# Reading the interface between a minibinder and an ArsR-type protein

The starting design is a 64-residue, three-helix minibinder that lays its first helix across helices and strands of its target, an HTH arsR-type domain-containing protein.

Target sequence: MQYINKGKTEENGSSCAVCFDERNLKKVKENMIEEKKIKLLSETFKALSDPTRLNIIYALSQSPLCVYDIARALDMSQSAISHQLRILRNLRLIKYKKEGRMMIYSLDDDHVLQLFNQGLDHVKHQ

Starting binder: MSKEALMKKLMLAQDGAFVLSEEGGPEAKDVFIDFLEVAKKFKPSELSDSAKKFIKDMKAKYLQ

Here is the predicted structure of the unmutated complex.
Amino acid sequence: MQYINKGKTEENGSSCAVCFDERNLKKVKENMIEEKKIKLLSETFKALSDPTRLNIIYALSQSPLCVYDIARALDMSQSAISHQLRILRNLRLIKYKKEGRMMIYSLDDDHVLQLFNQGLDHVKHQ
Amino acid sequence: MSKEALMKKLMLAQDGAFVLSEEGGPEAKDVFIDFLEVAKKFKPSELSDSAKKFIKDMKAKYLQ
């Protein structure tokens, strides 16, 4: 319904069902994402654009891990891993659970895993 | 305890202290003190520069 377009493009023989439709444009404008949420989404994708952080997410998609095991899995120093974990925690891409004196890290929720897997699936088919 | 096991314990304690120092809360100082108890089992030359800096910064914050 909302993609019904009564007009034609300037080129004869082709038409765009959604072009120049003021009702459609009004709907699009009314349903835009609020500025605060689009900024948070942008920051989330920026965090995911780093290979080290992607490797951490992939490791945690396979098992909850402590900082020692993450550092060994990625062959990196603890301080480097702790820095990356801070970035991921602040964006709620990972969470921790305190078990005794250890922090056990995992993906924050199923949405983080789904986002990662969609990106991974995309590049595997390229 | 082996040296490797003690280093593992130090790394885990430092991570916990670091996380809680940033997030705050009622356990932050106590967890830092627990980390110090593990760290004092090492000679200063056995601690990383990052561990030494963290100790210095957190002592200033919690122990003055």

Along helix 1, the binder's Met11, Leu12, Val19 and Leu20 supply nonpolar contacts, while Asp15 hydrogen-bonds to the target's Tyr105. The binder's Glu22, Glu23 and Glu27 face a basic patch formed by the target's Arg86, Arg89 and Lys98.

All structures here, and all gains, losses and unchanged outcomes, are computed estimates rather than measurements. Each variant is made from the best design so far, called the template, and compared with it. Substitutions are always in the binder, and residues numbered above 64 belong to the target.

## 1. Met11 to Ile

Met11 rests against the target's Tyr68 and Gln78, with a backbone hydrogen bond to the latter. What happens when branched isoleucine takes its place?

The substitution is predicted to be tolerated, and the template stays as it is. Ile11 loses the hydrogen bond but touches both residues, which may be enough here.

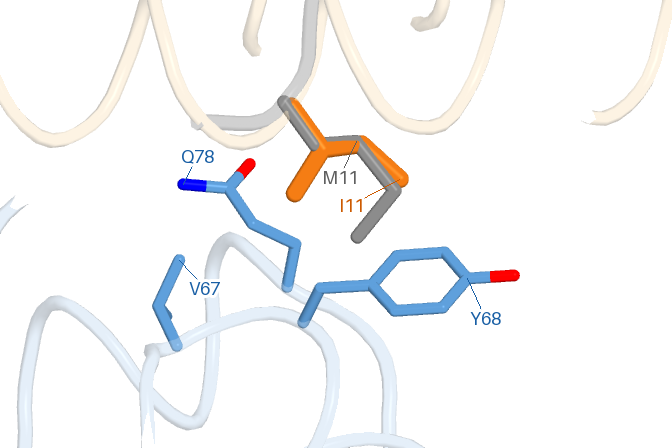
Met11 to Ile, with the old side chain in gray, the new one in orange and the target's Val67, Tyr68 and Gln78 in blue. These views use one predicted model apiece and draw its polar contacts as dashes; the discussion ignores those that don't recur across predictions.

## 2. Asp15 to Glu

Asp15 sits against the target's Val67 and hydrogen-bonds to Tyr105. Does it matter if the acid grows by one carbon, to glutamate?

The longer residue is predicted to weaken binding. The variant cannot be placed reliably on the target, but since the charge is unchanged, reach or shape probably matters.

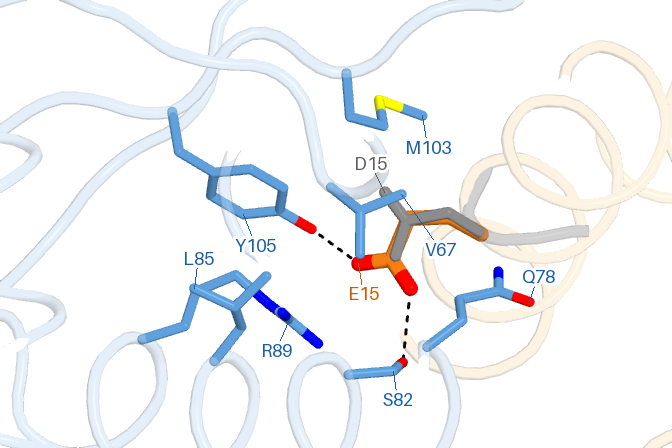
Asp15 to Glu, near the target's Val67, Ser82 and Tyr105.

## 3. Lys8 to Asp, Gln14 to Asn, Val19 to Gln

Lys8 leans on the target's Tyr68, Gln14 grazes Gln78, and Val19 nestles among Arg89, Tyr96 and Met103. How do a reversed charge, a shorter amide and a polar replacement for valine fare?

Together they are predicted to be damaging. No dependable arrangement emerges. Losing valine's nonpolar contact is one plausible cause, though no substitution is tested alone.

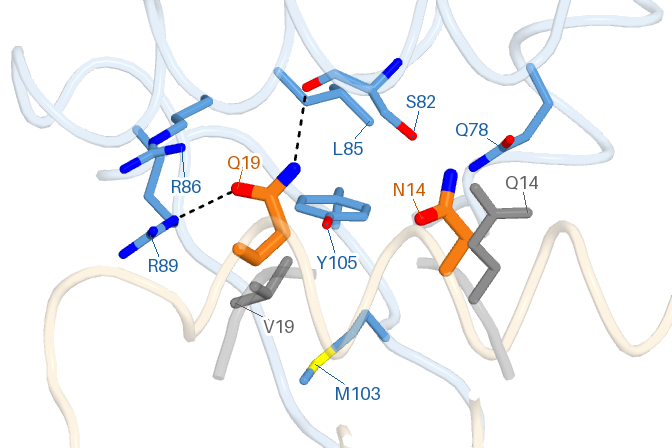
Val19 to Gln and Gln14 to Asn, with the target's Gln78, Arg89 and Met103.

## 4. Glu23 to Gln, Glu27 to Ala, Asp34 to Asn

Glu23 pairs with the target's Arg89 and hydrogen-bonds to Tyr96. On helix 2, Glu27 pairs with Lys98 and Asp34 brushes Arg101. What if all three acids become neutral?

Binding is predicted to weaken sharply. The new contacts are uncertain, but the binder likely loses much of its attraction to this basic surface.

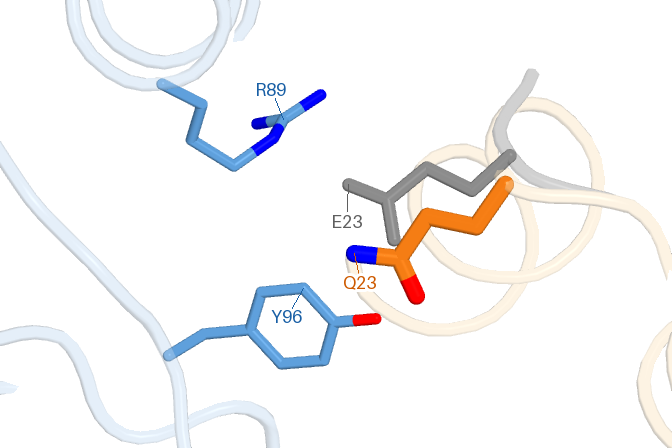
Glu23 to Gln beside the target's Arg89 and Tyr96, with the variant overlaid on the template's position.

## 5. Ala51 to Thr

Ala51, in helix 3, makes no lasting contact with the target. Does threonine here make a difference?

It is predicted to be advantageous, and this variant becomes the template. Thr51 has no steady partner on the target either, so the contacts do not explain the gain.

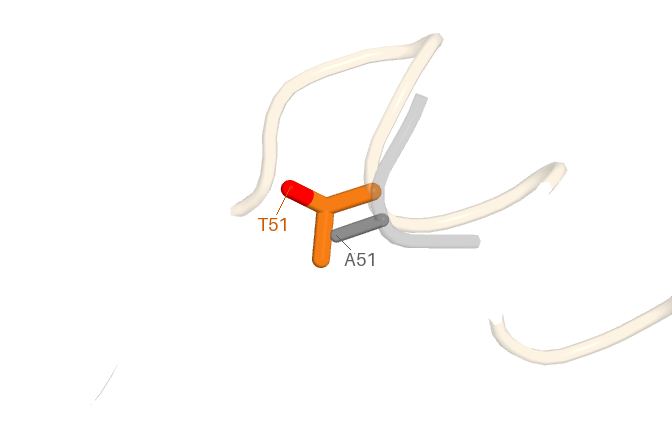
Ala51 to Thr, with no target residue near enough to draw.

## 6. Met11 to Leu

How does leucine compare with Met11 against the target's Tyr68 and Gln78?

This substitution is predicted to weaken binding, so methionine stays. Leu11 keeps the same contacts, including the backbone hydrogen bond, and the binder's Leu12 now reaches Tyr68. Nothing in these contacts accounts for the decline.

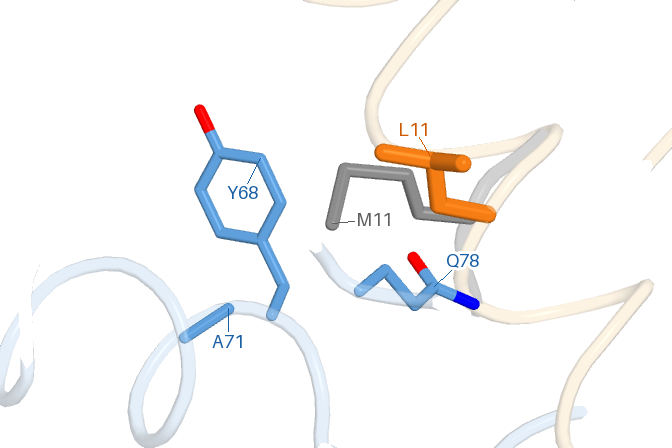
Met11 to Leu, beside the target's Tyr68, Ala71 and Gln78.

## 7. Glu27 to Asp

Glu27 forms a salt bridge with the target's Lys98. What follows from shortening it to aspartate?

Predicted binding is about the same, and the template keeps glutamate. Asp27 still makes the bridge, perhaps because the flexible lysine can adjust to either length.

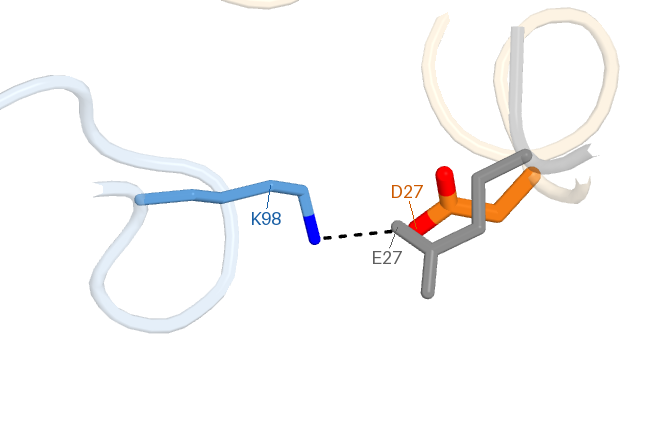
Glu27 to Asp, opposite the target's Lys98.

## 8. Asp15 to Phe

What if an aromatic ring replaces Asp15 against the target's Val67 and Tyr105?

The change is predicted to be severely damaging, and the modelled complex becomes unreliable. Phenylalanine is bulky and cannot make aspartate's hydrogen bond. Taken with the glutamate variant, this suggests a site suited to a short polar group.

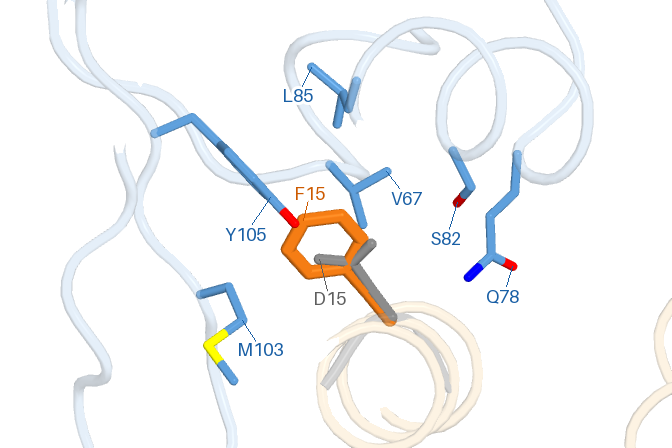
Asp15 to Phe, superimposed on the template's position near the target's Val67, Ser82 and Tyr105.

## 9. Lys8 to Phe, Asp15 to Ile, Phe18 to His

Lys8 touches the target's Tyr68, Asp15 meets Val67 and Tyr105, and Phe18 lies against Ser82. What comes of making the first two hydrophobic and the third more polar?

The combination is predicted to weaken binding greatly, leaving no clear placement. Isoleucine cannot hydrogen-bond to Tyr105 through its side chain, a likely cost, though the other substitutions may contribute.

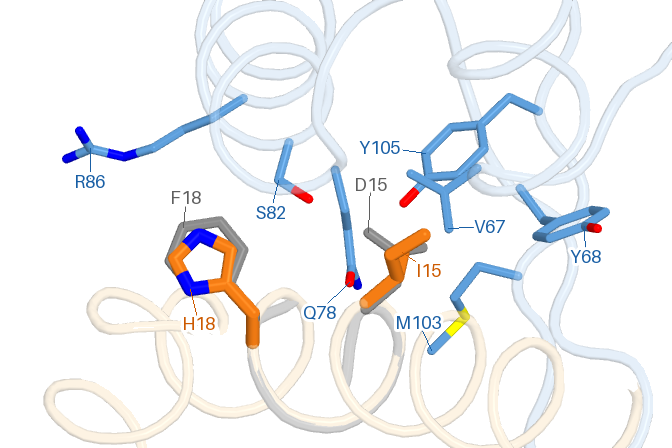
Asp15 to Ile and Phe18 to His, overlaid on the template's position by the target's Val67, Ser82 and Tyr105.

## 10. Glu4 to Tyr, Gln14 to Ser, Glu22 to Gln

Glu4 and Gln14 only skim the target's Tyr68 and Gln78, respectively, whereas Glu22 forms salt bridges with Arg86 and Arg89. How does the binder respond when all three change?

Its binding is predicted to weaken. The new contacts cannot be trusted, but neutralizing Glu22 is a reasonable suspect, since glutamine cannot form salt bridges.

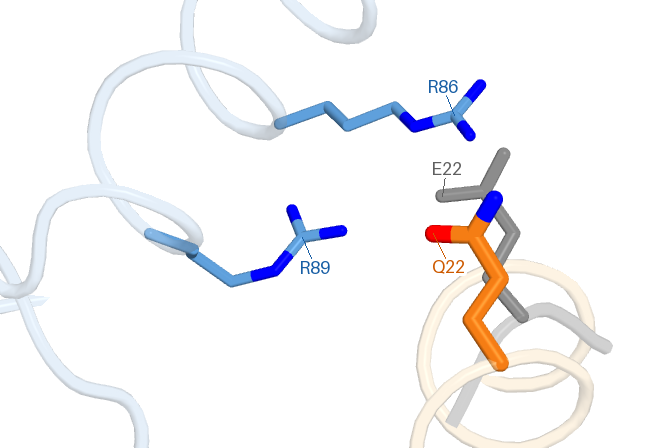
Glu22 to Gln, facing the target's Arg86 and Arg89.

## 11. Glu4 to Phe, Val19 to Ser, Glu27 to Phe

Glu4 brushes the target's Tyr68, Val19 contacts Arg89, Tyr96 and Met103, and Glu27 pairs with Lys98. What if the acids become aromatic and the valine becomes serine?

This set is predicted to be very damaging, and the binder finds no convincing position. Losing both a nonpolar contact and a charge pair could be responsible.

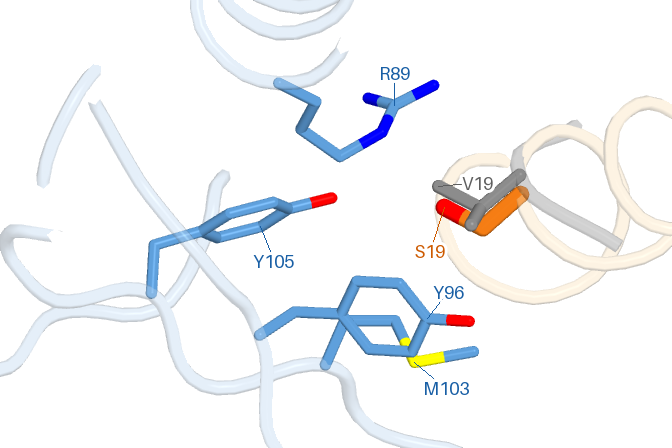
Val19 to Ser, laid onto the template's position among the target's Arg89, Tyr96 and Met103.

## 12. Gln14 to Thr, Asp15 to Phe, Phe18 to Glu

Gln14 grazes the target's Gln78, Asp15 bonds to Tyr105, and Phe18 rests on Ser82. Can the acid and the ring trade places, with threonine alongside?

Predicted binding weakens markedly, with no reliable fit. Phe15 alone is already predicted to be very damaging, and its companions apparently do not compensate.

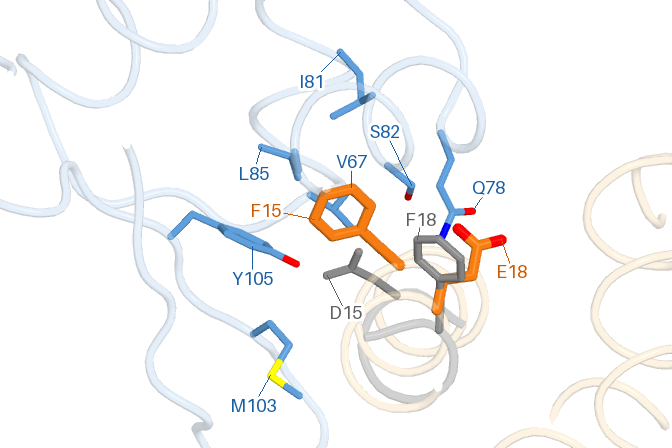
Asp15 to Phe and Phe18 to Glu, superimposed on the template's position near the target's Val67, Ser82 and Tyr105.

## 13. Val19 to Glu, Glu22 to Gln, Glu23 to Thr

All three original residues contact the target's Arg89, with Glu22 also reaching Arg86 and the other two touching Tyr96. What happens when the negative charge moves to position 19?

The rearrangement is predicted to be strongly damaging. Its geometry is uncertain, but it probably sacrifices salt bridges while pushing a charge into valine's partly nonpolar site.

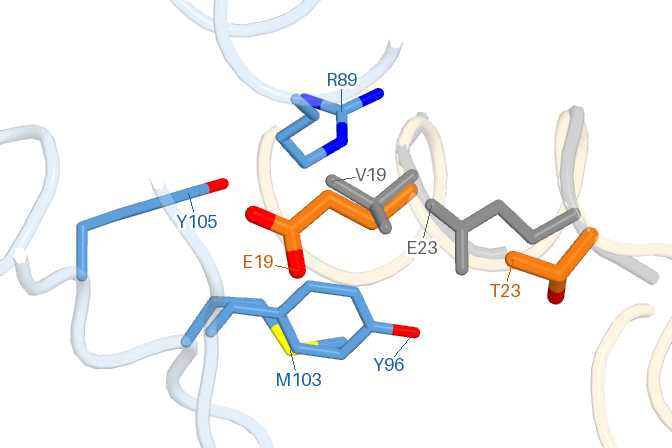
Val19 to Glu and Glu23 to Thr, overlaid on the template's position beside the target's Arg89, Tyr96 and Met103.

## 14. Leu12 to Asn

Leu12 lies against the target's Cys66 and Met102. How does a small polar amide fare in its place?

It is predicted to strengthen binding greatly, and the variant becomes the template. Asn12 keeps those neighbors and hydrogen-bonds to the target's backbone at Val67 and Tyr68, likely satisfying polar groups that leucine cannot.

Elsewhere in the binder, Lys8 gains a salt bridge to Asp69, while Gln14 and Asp15 gain hydrogen bonds to Gln78 and Ser82, respectively. Met11's backbone bond to Gln78 and Glu22's bridge to Arg89 are lost.

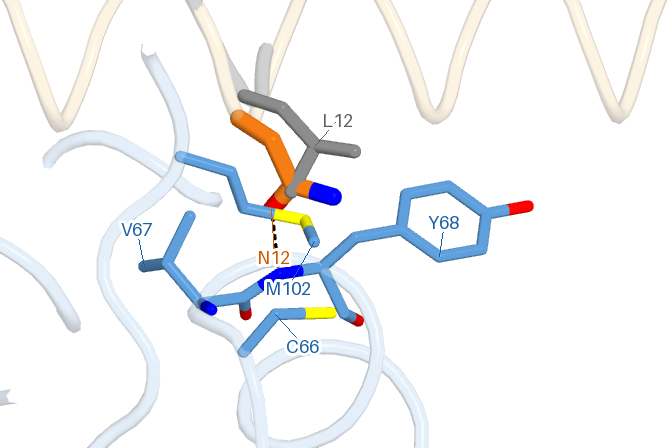
Leu12 to Asn, with the target's Cys66, Val67, Tyr68 and Met102.

## 15. Glu4 to Met

In this template, Glu4 hydrogen-bonds to the target's Tyr68 and pairs with Arg72. What does uncharged methionine do here?

It is predicted to be tolerated but is not carried forward. Met4 only brushes both residues, suggesting that these polar contacts near the start of the helix add little.

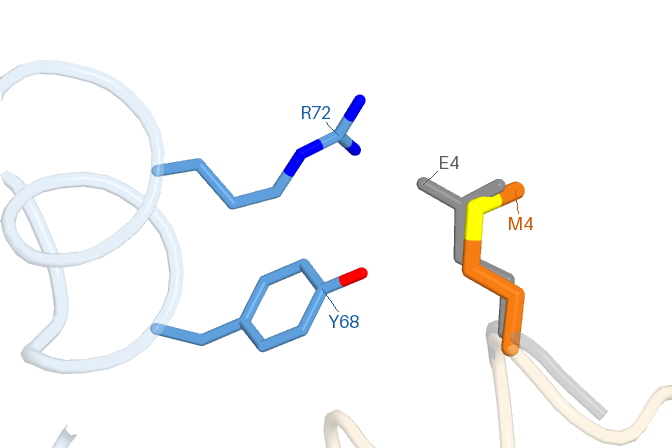
Glu4 to Met, near the target's Tyr68 and Arg72.

## 16. Ser50 to Phe

Ser50, on helix 3, scarcely reaches the target's Ser79. What is the effect of a much larger phenylalanine?

Binding is predicted to strengthen, and Phe50 joins the template. The ring settles against Gln78 and Ser79, plausibly extending the buried surface. The binder's Glu22 regains its bridge to Arg89, although Gln14 no longer presses on Gln78, Asp15 loses its bond to Ser82, and Phe18 stops resting on that serine.

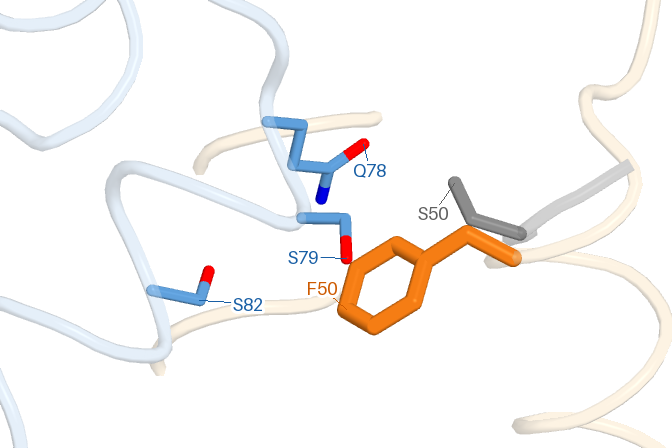
Ser50 to Phe, beside the target's Gln78, Ser79 and Ser82.

## 17. Met11 to Ile, Ala13 to Leu, Gly25 to Lys

Met11 contacts the target's Tyr68 and Gln78, Ala13 just reaches Arg101, and Gly25 sits in a loop with no steady target partner. How do these substitutions fare together?

They are predicted to be advantageous, and all three enter the template. Ile11 keeps methionine's neighbors, Leu13 lies against Arg101, and Lys25 makes no lasting contact. The binder's Val19 and Phe50 gain contact with Arg89 and Ser82, respectively, while Asn12 loses its bond to Val67. Leu13 may help by covering arginine's hydrocarbon stem, but no variant isolates its effect.

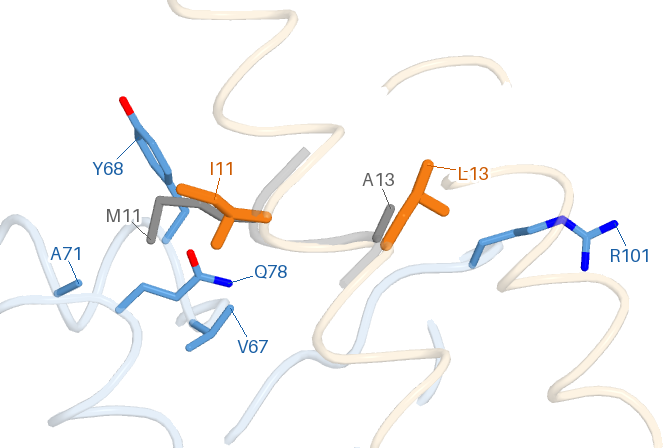
Met11 to Ile and Ala13 to Leu, with the target's Tyr68, Gln78 and Arg101.

## 18. Gln14 to Met, Glu27 to Phe, Asp34 to Glu

Gln14 hydrogen-bonds to the target's Gln78, Glu27 pairs with Lys98, and Asp34 now lies against Arg101 in a salt bridge. What if the first two turn hydrophobic and the third lengthens?

The variant is predicted to weaken binding and is set aside. Glu34 keeps its bridge, but Met14 merely grazes Gln78, Phe27 has no steady partner, and Phe50 leaves Ser82. These losses seem to outweigh a restored bridge from the binder's Glu23 to Arg89 and a new hydrogen bond from Lys25 to Tyr96.

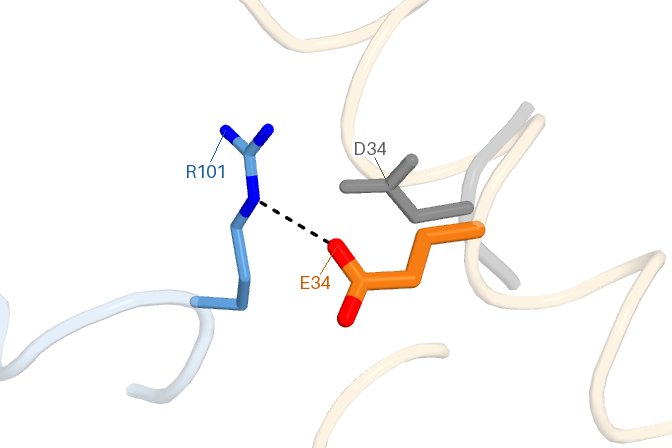
Asp34 to Glu, next to the target's Arg101.

## 19. Asp34 to Ser

What happens when serine replaces Asp34, removing its charge pairing with the target's Arg101?

The substitution is predicted to be tolerated, leaving the template unchanged. Ser34 still touches Arg101 and hydrogen-bonds to it, which appears to be an adequate substitute.

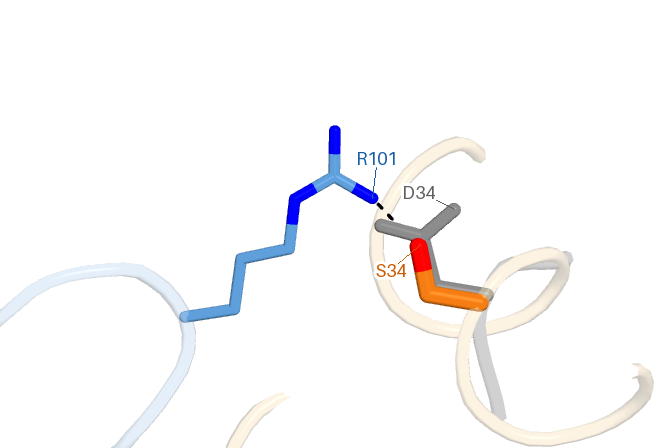
Asp34 to Ser, next to the target's Arg101.

## What the predictions favor for this target

The best design is variant 17, which is predicted to bind far more strongly than the start and has a confidently modelled interface. It carries Met11 to Ile, Leu12 to Asn, Ala13 to Leu, Gly25 to Lys, Ser50 to Phe and Ala51 to Thr.

Final binder: MSKEALMKKLINLQDGAFVLSEEGKPEAKDVFIDFLEVAKKFKPSELSDFTKKFIKDMKAKYLQ

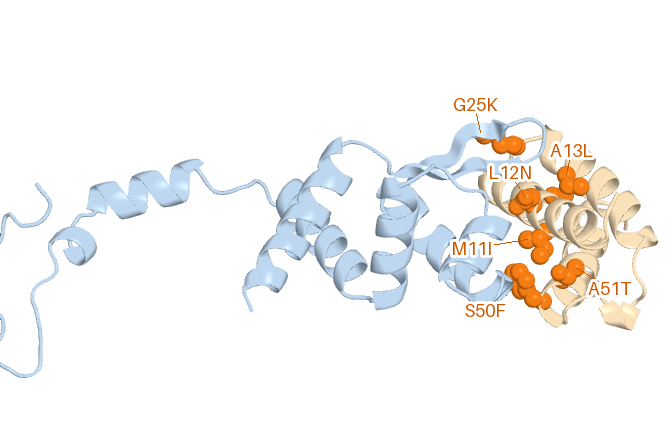
The final complex, with the target in pale blue, the binder in pale orange and side chains that differ from the start as orange spheres.

Helix 1 carries most of the interface. The predictions favor short polar side chains at its center: Asn12 for the target's backbone around Tyr68, and Asp15 for Tyr105. Nonpolar residues flank them, with methionine or isoleucine at 11 and, on evidence from combined substitutions only, leucine at 13 and valine at 19. On helix 3, Phe50 is favored against the target's Gln78 and Ser79, and Thr51 is favored for reasons the contacts do not reveal.

The target's basic patch appears to prefer acids at binder positions 22, 23 and 27, although their charges are removed only alongside other changes. Either acid serves at 27, while position 4 accepts methionine and position 34 accepts serine. The predictions argue against a longer or hydrophobic residue at 15, leucine at 11, and combinations that make position 19 polar or strip the acids facing Arg86, Arg89 and Lys98.